Student: The target is an anti-sigma factor antagonist from Alteromonadaceae: MKISTQALPQNELLISIEGEFDALGCQSTKNEWDAISTQDNQLDIVLDLSATTFLDSSGVGAIVFLFKRIRAKRGSMKICGANGQPLELLDLLRVHRAIPITSSLHH

The starting nanobody is: QVQLVETGGGLVQTGGSLRLSCKASGRTFIIDELGWFRQAPGKERDFVAKIFVVFGDTTYADSVKGRFTISRDNASNMVYLLMNNLKPEDTAVYYCAADGFGSLSESLGLDADYWGQGTQVTVSS

Folding the sequences together gives this model.
Amino acid sequence: MKISTQALPQNELLISIEGEFDALGCQSTKNEWDAISTQDNQLDIVLDLSATTFLDSSGVGAIVFLFKRIRAKRGSMKICGANGQPLELLDLLRVHRAIPITSSLHH
Amino acid sequence: QVQLVETGGGLVQTGGSLRLSCKASGRTFIIDELGWFRQAPGKERDFVAKIFVVFGDTTYADSVKGRFTISRDNASNMVYLLMNNLKPEDTAVYYCAADGFGSLSESLGLDADYWGQGTQVTVSS
């Protein structure tokens, strides 16, 4: 699992997840999740799952972890590019009720 | 579809220690936070401690910081509350609680999705 970040215009942060978004991937990237979630400033997050090949409940847990912490600091989060098995799991767990999910990449 | 069962309550002297356990069963993969609440006689139910499942981050009520420790065993779906240096004001029914991923709340609170039956803790002088 590879996590990368890119600052976008208008105070958006693009987070991209490549590969398997699972328990092992979450543990190996915990410091990155903590660093993003503990920033003092308001952030608007775009989580790009277009290169995510697998998602399990641990991966969804990491998404929700970040979402709740960003929302507490008056930021926002949306998910883009999810497809295949990751999208099916997000739908099964009804994540779209709390976090907007779109099929297209931003821009 | 998630059941929570508390054990480990009882009678203990002031300054003593007790460990509560909460077993989660059913569709436990949907749980994102677990925690403990307590209700003293004639009082409202109050937050004690919580743990976030995926990263193990913990939060405590000010009244229990430094005395109570929440922990989780991922393999067994067990959540523990180790209570040290117990005081008479800790006397209450202790409840295990959990939120699932679809929760609209910002964090685990009194509107939690799942609750256990409670276990009595009595601290004598």

All structures and outcomes here are computed predictions, with no binding measurements behind them.

Numbering each chain sequentially, what happens with binder Phe101 to Asn, in CDR3?

Tutor: It is predicted to be harmful. Phe101 lies against target Ser57, Val60, Gly61, Val64 and Leu93, a largely nonpolar helical surface. With Asn, the nanobody has no reliable placement, probably because a small polar amide covers that surface poorly.

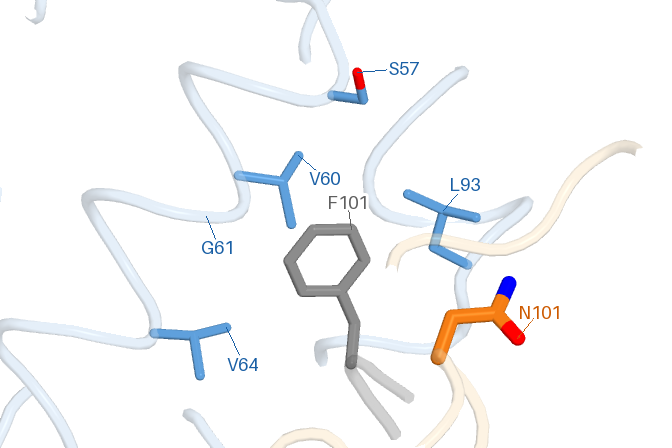
Phe101 to Asn, with the old side chain gray, the new one orange, and target Ser57, Val60, Gly61, Val64 and Leu93 blue. Here and below, any dashes link polar atoms that lie close in one sampled model; a bond that most other predictions lack is treated as absent in the text.

Student: What about Phe52 to Met, in CDR2?

Tutor: This substitution is predicted to be harmless. Phe52 touches target Val64 and Phe65, while Met keeps only Phe65. A flexible hydrophobic chain seems adequate here, but without an improvement the parent sequence stays unchanged.

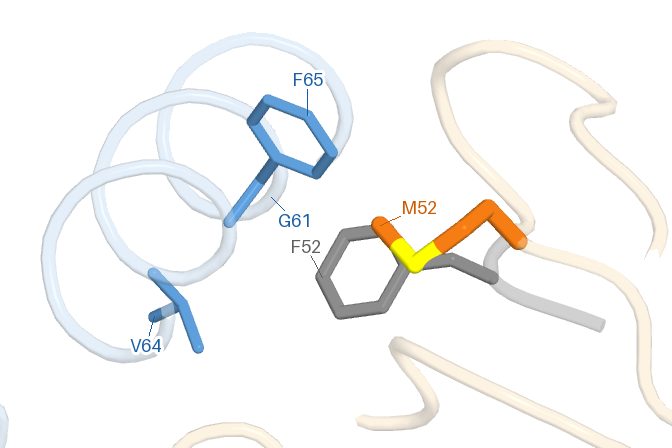
Phe52 to Met, beside target Gly61, Val64 and Phe65.

Student: And Phe101 to His?

Tutor: The prediction is that it is harmless. His retains only target Val60, while binder Asp32 picks up target Val64. Since Asn does worse, a flat aromatic ring may be what this position needs.

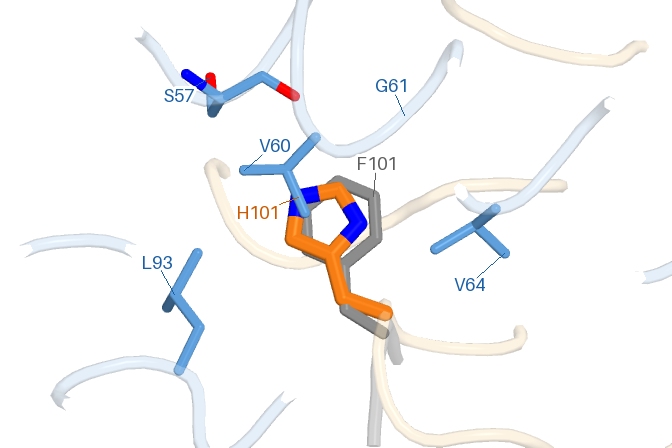
Phe101 to His, with target Val60, Val64 and Leu93.

Student: How does the neighbouring Gly102 to Ile fare?

Tutor: It is predicted to make no real difference. Gly and Ile both just graze target Leu93, so the added hydrophobic bulk apparently finds little to cover.

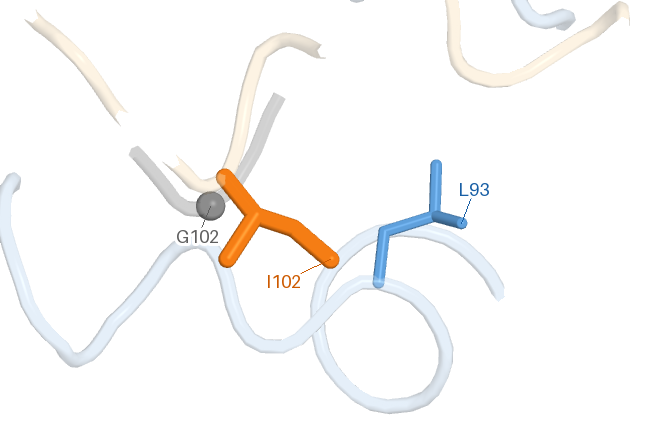
Gly102 to Ile, near target Leu93.

Student: Suppose Phe55 to Leu, in CDR2, comes with Phe101 to Gln.

Tutor: Together they are predicted to be harmful. Binder Phe55 rests against target Cys26, Lys30, Trp33, Ala62 and Phe65. The mutant removes aromatic rings from two separate patches and has no dependable pose, so the blame cannot be divided.

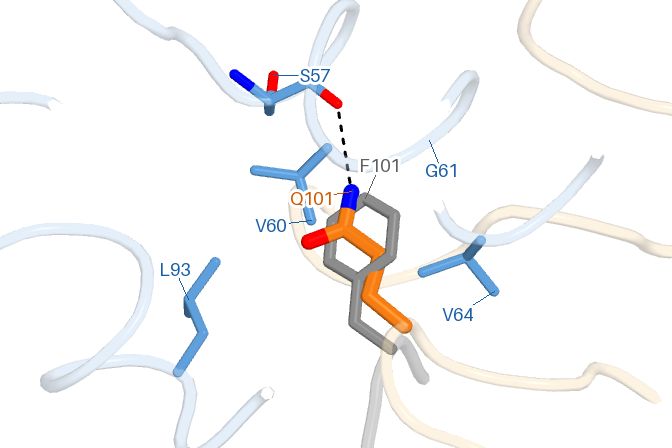
Phe101 to Gln, with target Val60, Val64 and Leu93.

Student: What does Glu106 to Pro do in CDR3?

Tutor: It is predicted to be harmless. Either residue only brushes target Lys68 and Arg71, which suggests that the acid gains little from those nearby positive charges.

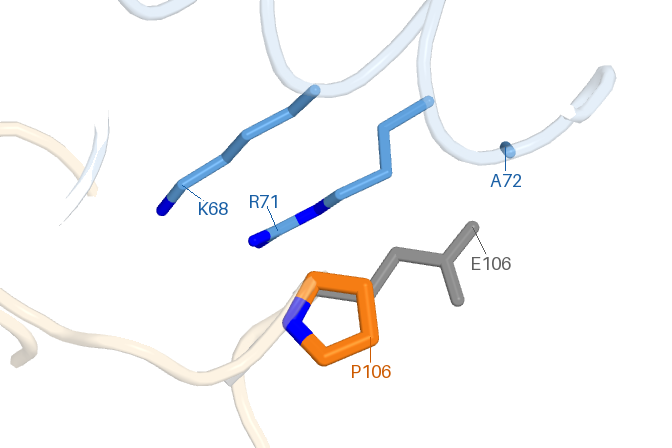
Glu106 to Pro, near target Lys68, Arg71 and Ala72.

Student: And Val54 to Ile with Phe55 to Ile, both in CDR2?

Tutor: That pair is predicted to be harmful. Val54 fits against target Cys26, Ser58, Gly61 and Ala62, small residues that allow a close approach. The mutant cannot be placed with confidence. Crowding at 54, loss of the ring at 55, or both could be responsible.

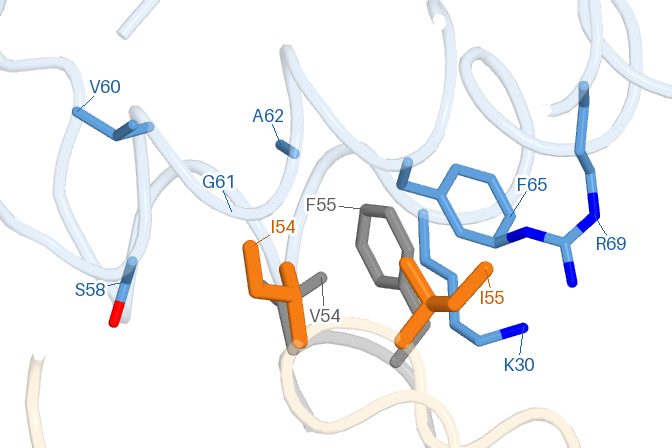
Val54 to Ile and Phe55 to Ile, laid onto the parent's pose, with target Lys30, Ser58, Gly61, Ala62 and Phe65.

Student: What about Phe29 to Gln, in CDR1?

Tutor: This one is predicted to be harmless. Phe29 contacts target Leu93, whereas Gln contacts target Ser57. The position seems to accept a polar side chain as readily as a ring.

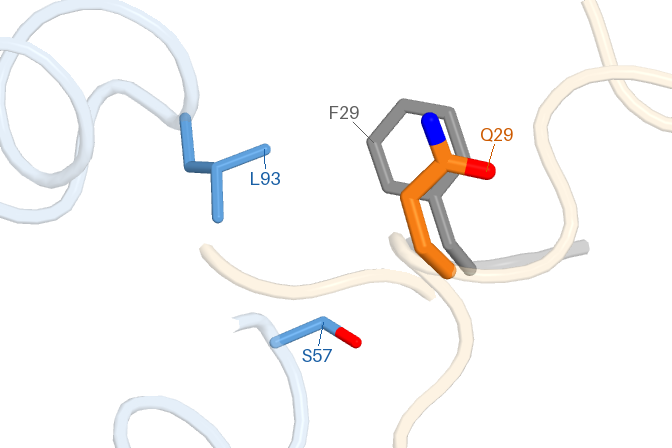
Phe29 to Gln, with target Ser57 and Leu93.

Student: How about Phe55 to Ser with Phe101 to Tyr?

Tutor: The combination is predicted to be harmful, and no convincing pose emerges. Ser is probably too small for the patch around target Trp33 and Phe65, while Tyr brings a hydroxyl toward the mostly nonpolar patch around target Val60. Either could contribute.

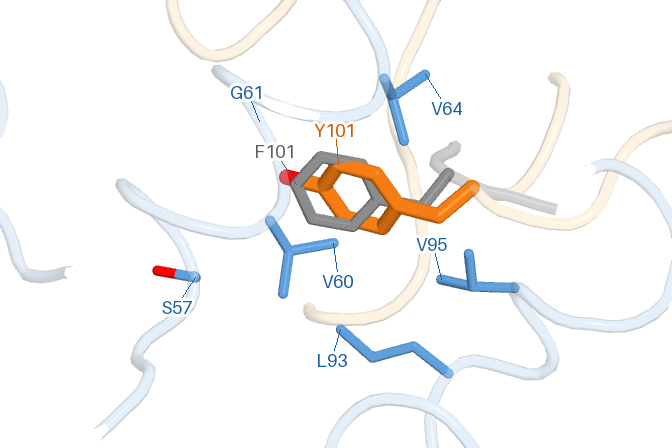
Phe101 to Tyr, with target Val60, Val64, Leu93 and Val95.

Student: And Val54 to Leu alone?

Tutor: It is predicted to be harmful. Val's close fit against target Gly61 and Ala62 gives way to an uncertain placement of the whole nanobody. Leu is also hydrophobic, so its extra length or different branching is the likely problem.

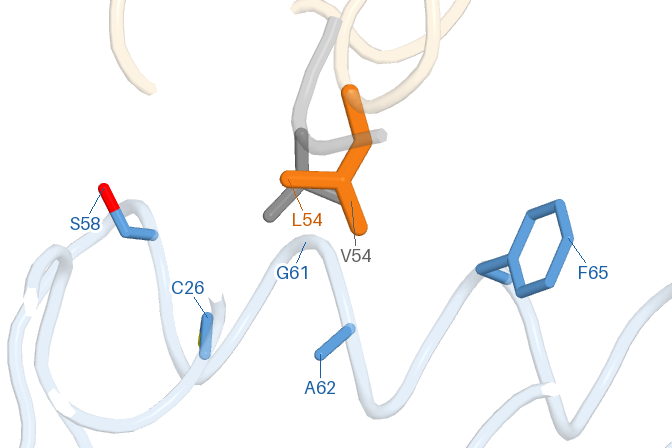
Val54 to Leu, with target Cys26, Ser58, Gly61 and Ala62.

Student: What follows from Gly102 to Lys with Glu106 to Tyr?

Tutor: They are predicted to be harmless overall, although the pose moves. Lys102 finds no lasting partner, and Tyr106 meets target Ala72. Binder Ile30 gains target Val60 and Val64, and binder Asp32 also reaches Val64. In exchange, binder Phe29 leaves target Leu93, and binder Glu33 and Asp57 lose their salt bridges to target Lys68 and Arg69, respectively. The changes appear to cancel.

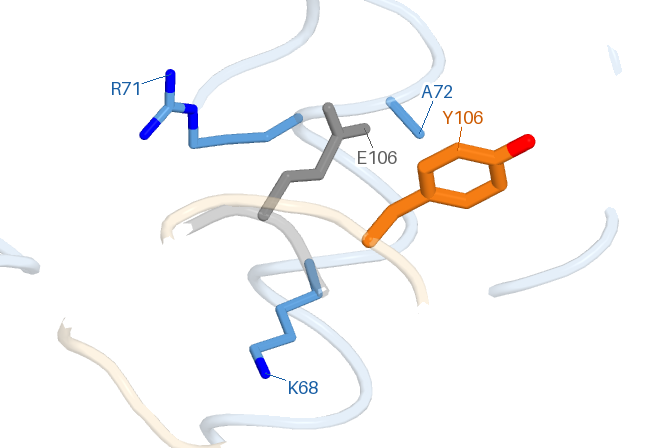
Glu106 to Tyr, near target Lys68, Arg71 and Ala72.

Student: What about Phe52 to Tyr?

Tutor: It too is predicted to be harmless. Packing against target Val64 and Phe65 dwindles to glancing contact with target Phe65 and Arg69. As with Met, this suggests that a snug fit at 52 is dispensable.

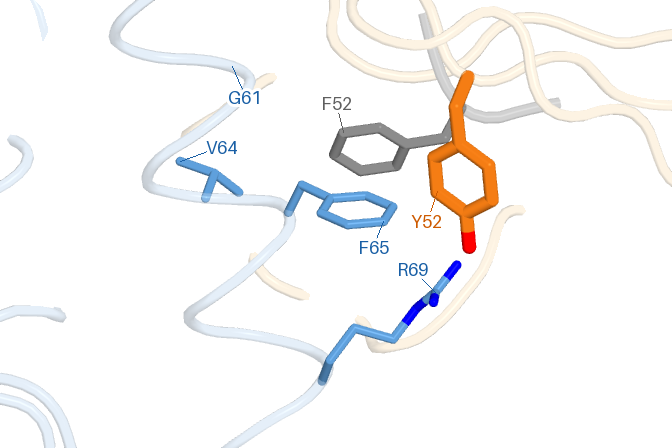
Phe52 to Tyr, with target Val64, Phe65 and Arg69.

Student: And Asp32 to Tyr, in CDR1?

Tutor: This is predicted to be helpful, and the mutant becomes the parent sequence. Asp forms a salt bridge with target Lys68. Tyr instead hydrogen-bonds to that lysine and packs against both it and target Val64. Binder Phe29 loses target Leu93, and binder Glu33 loses its bridge to Lys68. Covering nonpolar surface while keeping a polar link plausibly outweighs charge pairs, for which water competes.

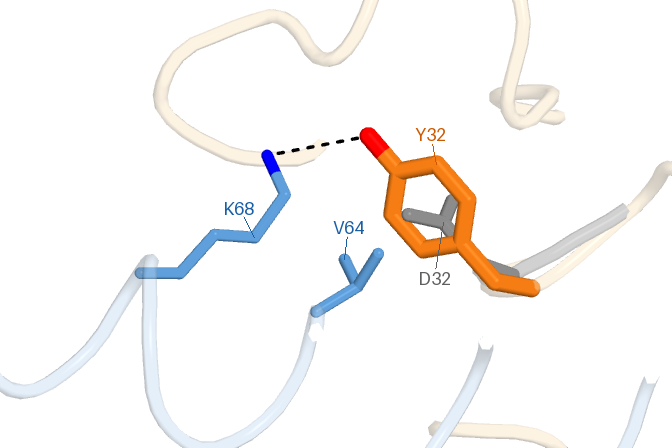
Asp32 to Tyr, with target Val64 and Lys68.

Student: On that parent, what does Phe29 to His do?

Tutor: It is predicted to be harmless. Phe29 now only skims target Ser57 and Leu93, and His skims Ser57 alone, so there seems little to lose.

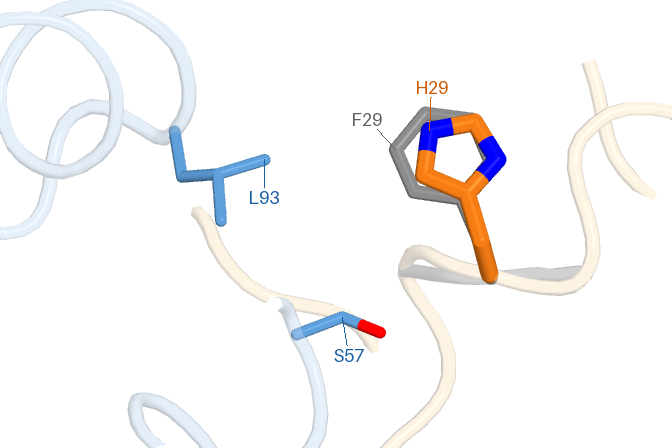
Phe29 to His, near target Ser57 and Leu93.

Student: How does Phe55 to Gly fare?

Tutor: It is predicted to be very harmful. Gly removes the side chain spanning target Cys26, Lys30, Trp33, Ala62 and Phe65, leaving no trustworthy pose. This single substitution points to the ring as an anchor, though added loop flexibility may also matter.

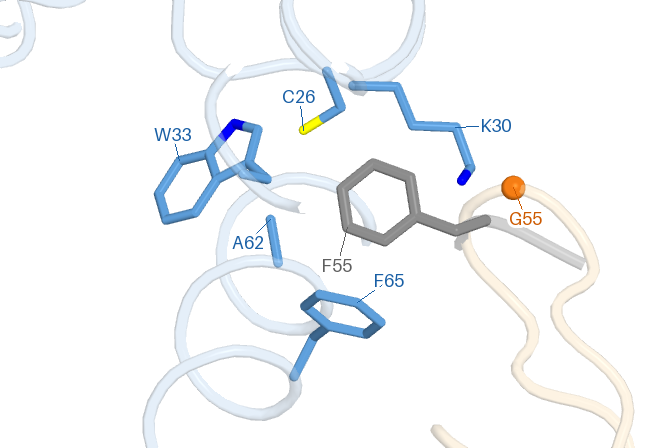
Phe55 to Gly, laid onto the parent's pose, with target Cys26, Lys30, Trp33, Ala62 and Phe65.

Student: What about Tyr32 to Leu together with Asp57 to Thr, in CDR2?

Tutor: This mutant is predicted to be strongly harmful. Leu32 keeps target Val64 but loses the packing and hydrogen bond with target Lys68. Asp57 has salt bridges to target Lys30 and Arg69 and touches target Phe65, while Thr only grazes target Lys30 and Asp34. Binder Phe52 also trades target Val64 for Gly61, and CDR3 swaps a backbone hydrogen bond to target Lys68 for one to Arg71. Lost polar links at either substituted position could explain the drop.

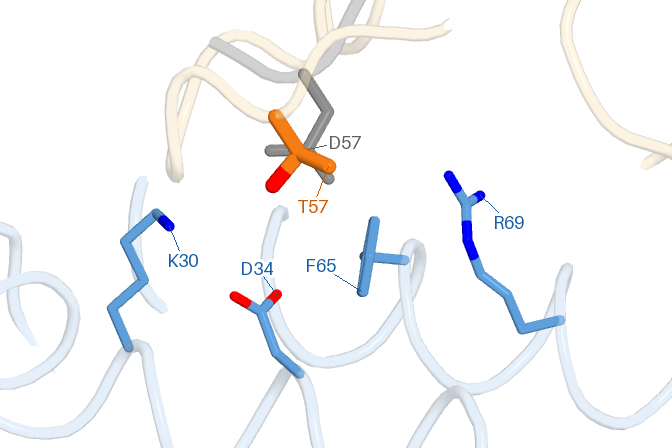
Asp57 to Thr, with target Lys30, Asp34, Phe65 and Arg69.

Student: And Leu104 to Ile, in CDR3?

Tutor: The substitution is predicted to be helpful and joins Tyr32 in the parent sequence. Leu touches target Val64 and Ala98, and Ile adds target Phe67, so branching nearer the backbone seems to suit this hydrophobic patch. Binder Phe29 regains target Leu93 and binder Glu33 regains its bridge to target Lys68, while binder Phe101 loses target Ser57.

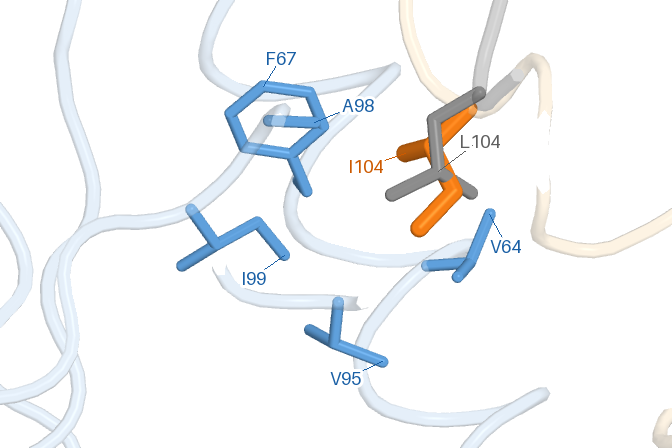
Leu104 to Ile, with target Val64, Phe67 and Ala98.

Student: What happens with Phe55 to Tyr plus Glu106 to Lys?

Tutor: The pair is predicted to be helpful, and both enter the parent sequence. Tyr55 keeps target Lys30, Trp33, Ala62 and Phe65, and exchanges Cys26 for packing and a hydrogen bond with target Thr29. Lys106 makes a backbone hydrogen bond to target Lys68, which Glu hardly reaches.

Binder Ile104 also gains a backbone hydrogen bond to Lys68, while binder Glu33 loses its bridge. Binder Ile30 reaches target Leu93, binder Val54 trades target Cys26 for Ala62, and binder Asp57 is no longer close to the like charge of target Asp34. Neither substitution can be credited alone.

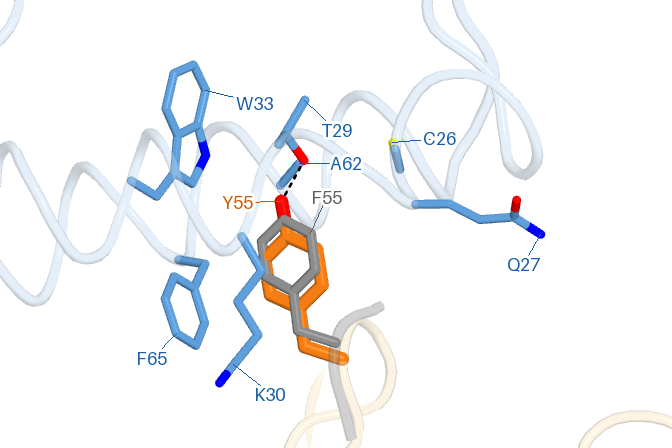
Phe55 to Tyr, with target Thr29, Lys30, Trp33, Ala62 and Phe65.

Student: And Tyr55 to Arg?

Tutor: That is predicted to be very harmful. Arg forms a salt bridge with target Asp34 and keeps Phe65, but gives up target Thr29, Lys30, Trp33 and Ala62. Binder Tyr32, Val54 and Asp57 lose target Val64, Ala62 and the Lys30 bridge, respectively, although binder Phe29 gains target Leu92 and binder Phe52 gains target Gly61. A new charge pair apparently cannot replace the ring's broad packing.

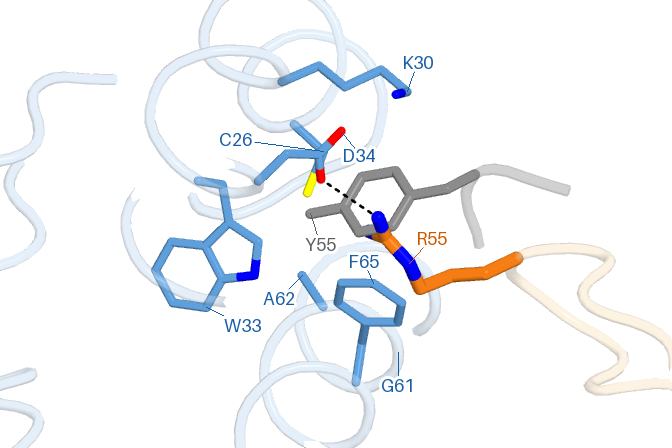
Tyr55 to Arg, with target Lys30, Trp33, Asp34 and Phe65.

Student: Which design comes out best overall?

Tutor: The one carrying Asp32 to Tyr, Phe55 to Tyr, Leu104 to Ile and Glu106 to Lys. It is predicted to be far better than the start, with a confidently modelled interface. Its sequence is: QVQLVETGGGLVQTGGSLRLSCKASGRTFIIYELGWFRQAPGKERDFVAKIFVVYGDTTYADSVKGRFTISRDNASNMVYLLMNNLKPEDTAVYYCAADGFGSISKSLGLDADYWGQGTQVTVSS

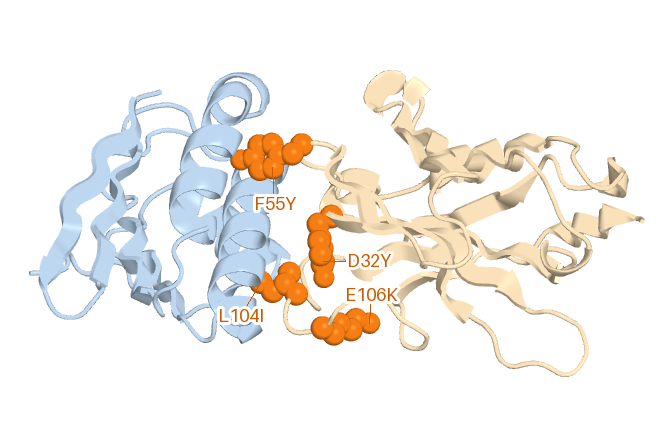
The final complex, with the target pale blue, the binder pale orange and side chains that differ from the start as orange spheres.

Student: So what does this target want from a binder?

Tutor: The predictions favor well-fitted nonpolar cover of its helices, supported by polar links. On the binder, that means an aromatic ring at 55 against target Trp33 and Phe65, a compact Val at 54 against target Gly61 and Ala62, and Phe or His at 101 by target Val60. They also favor Tyr at 32 for target Val64 and Lys68, and Ile at 104 for target Phe67.

Binder Asp57, bridging target Lys30 and Arg69, looks worth keeping, as does Lys106 alongside Tyr55, though the evidence comes from double substitutions. Binder positions 29, 52, 102 and 106 appear tolerant. The predictions argue against Gly or Arg at 55, Leu at 54 and Asn at 101, and against giving up broad ring packing to gain a salt bridge.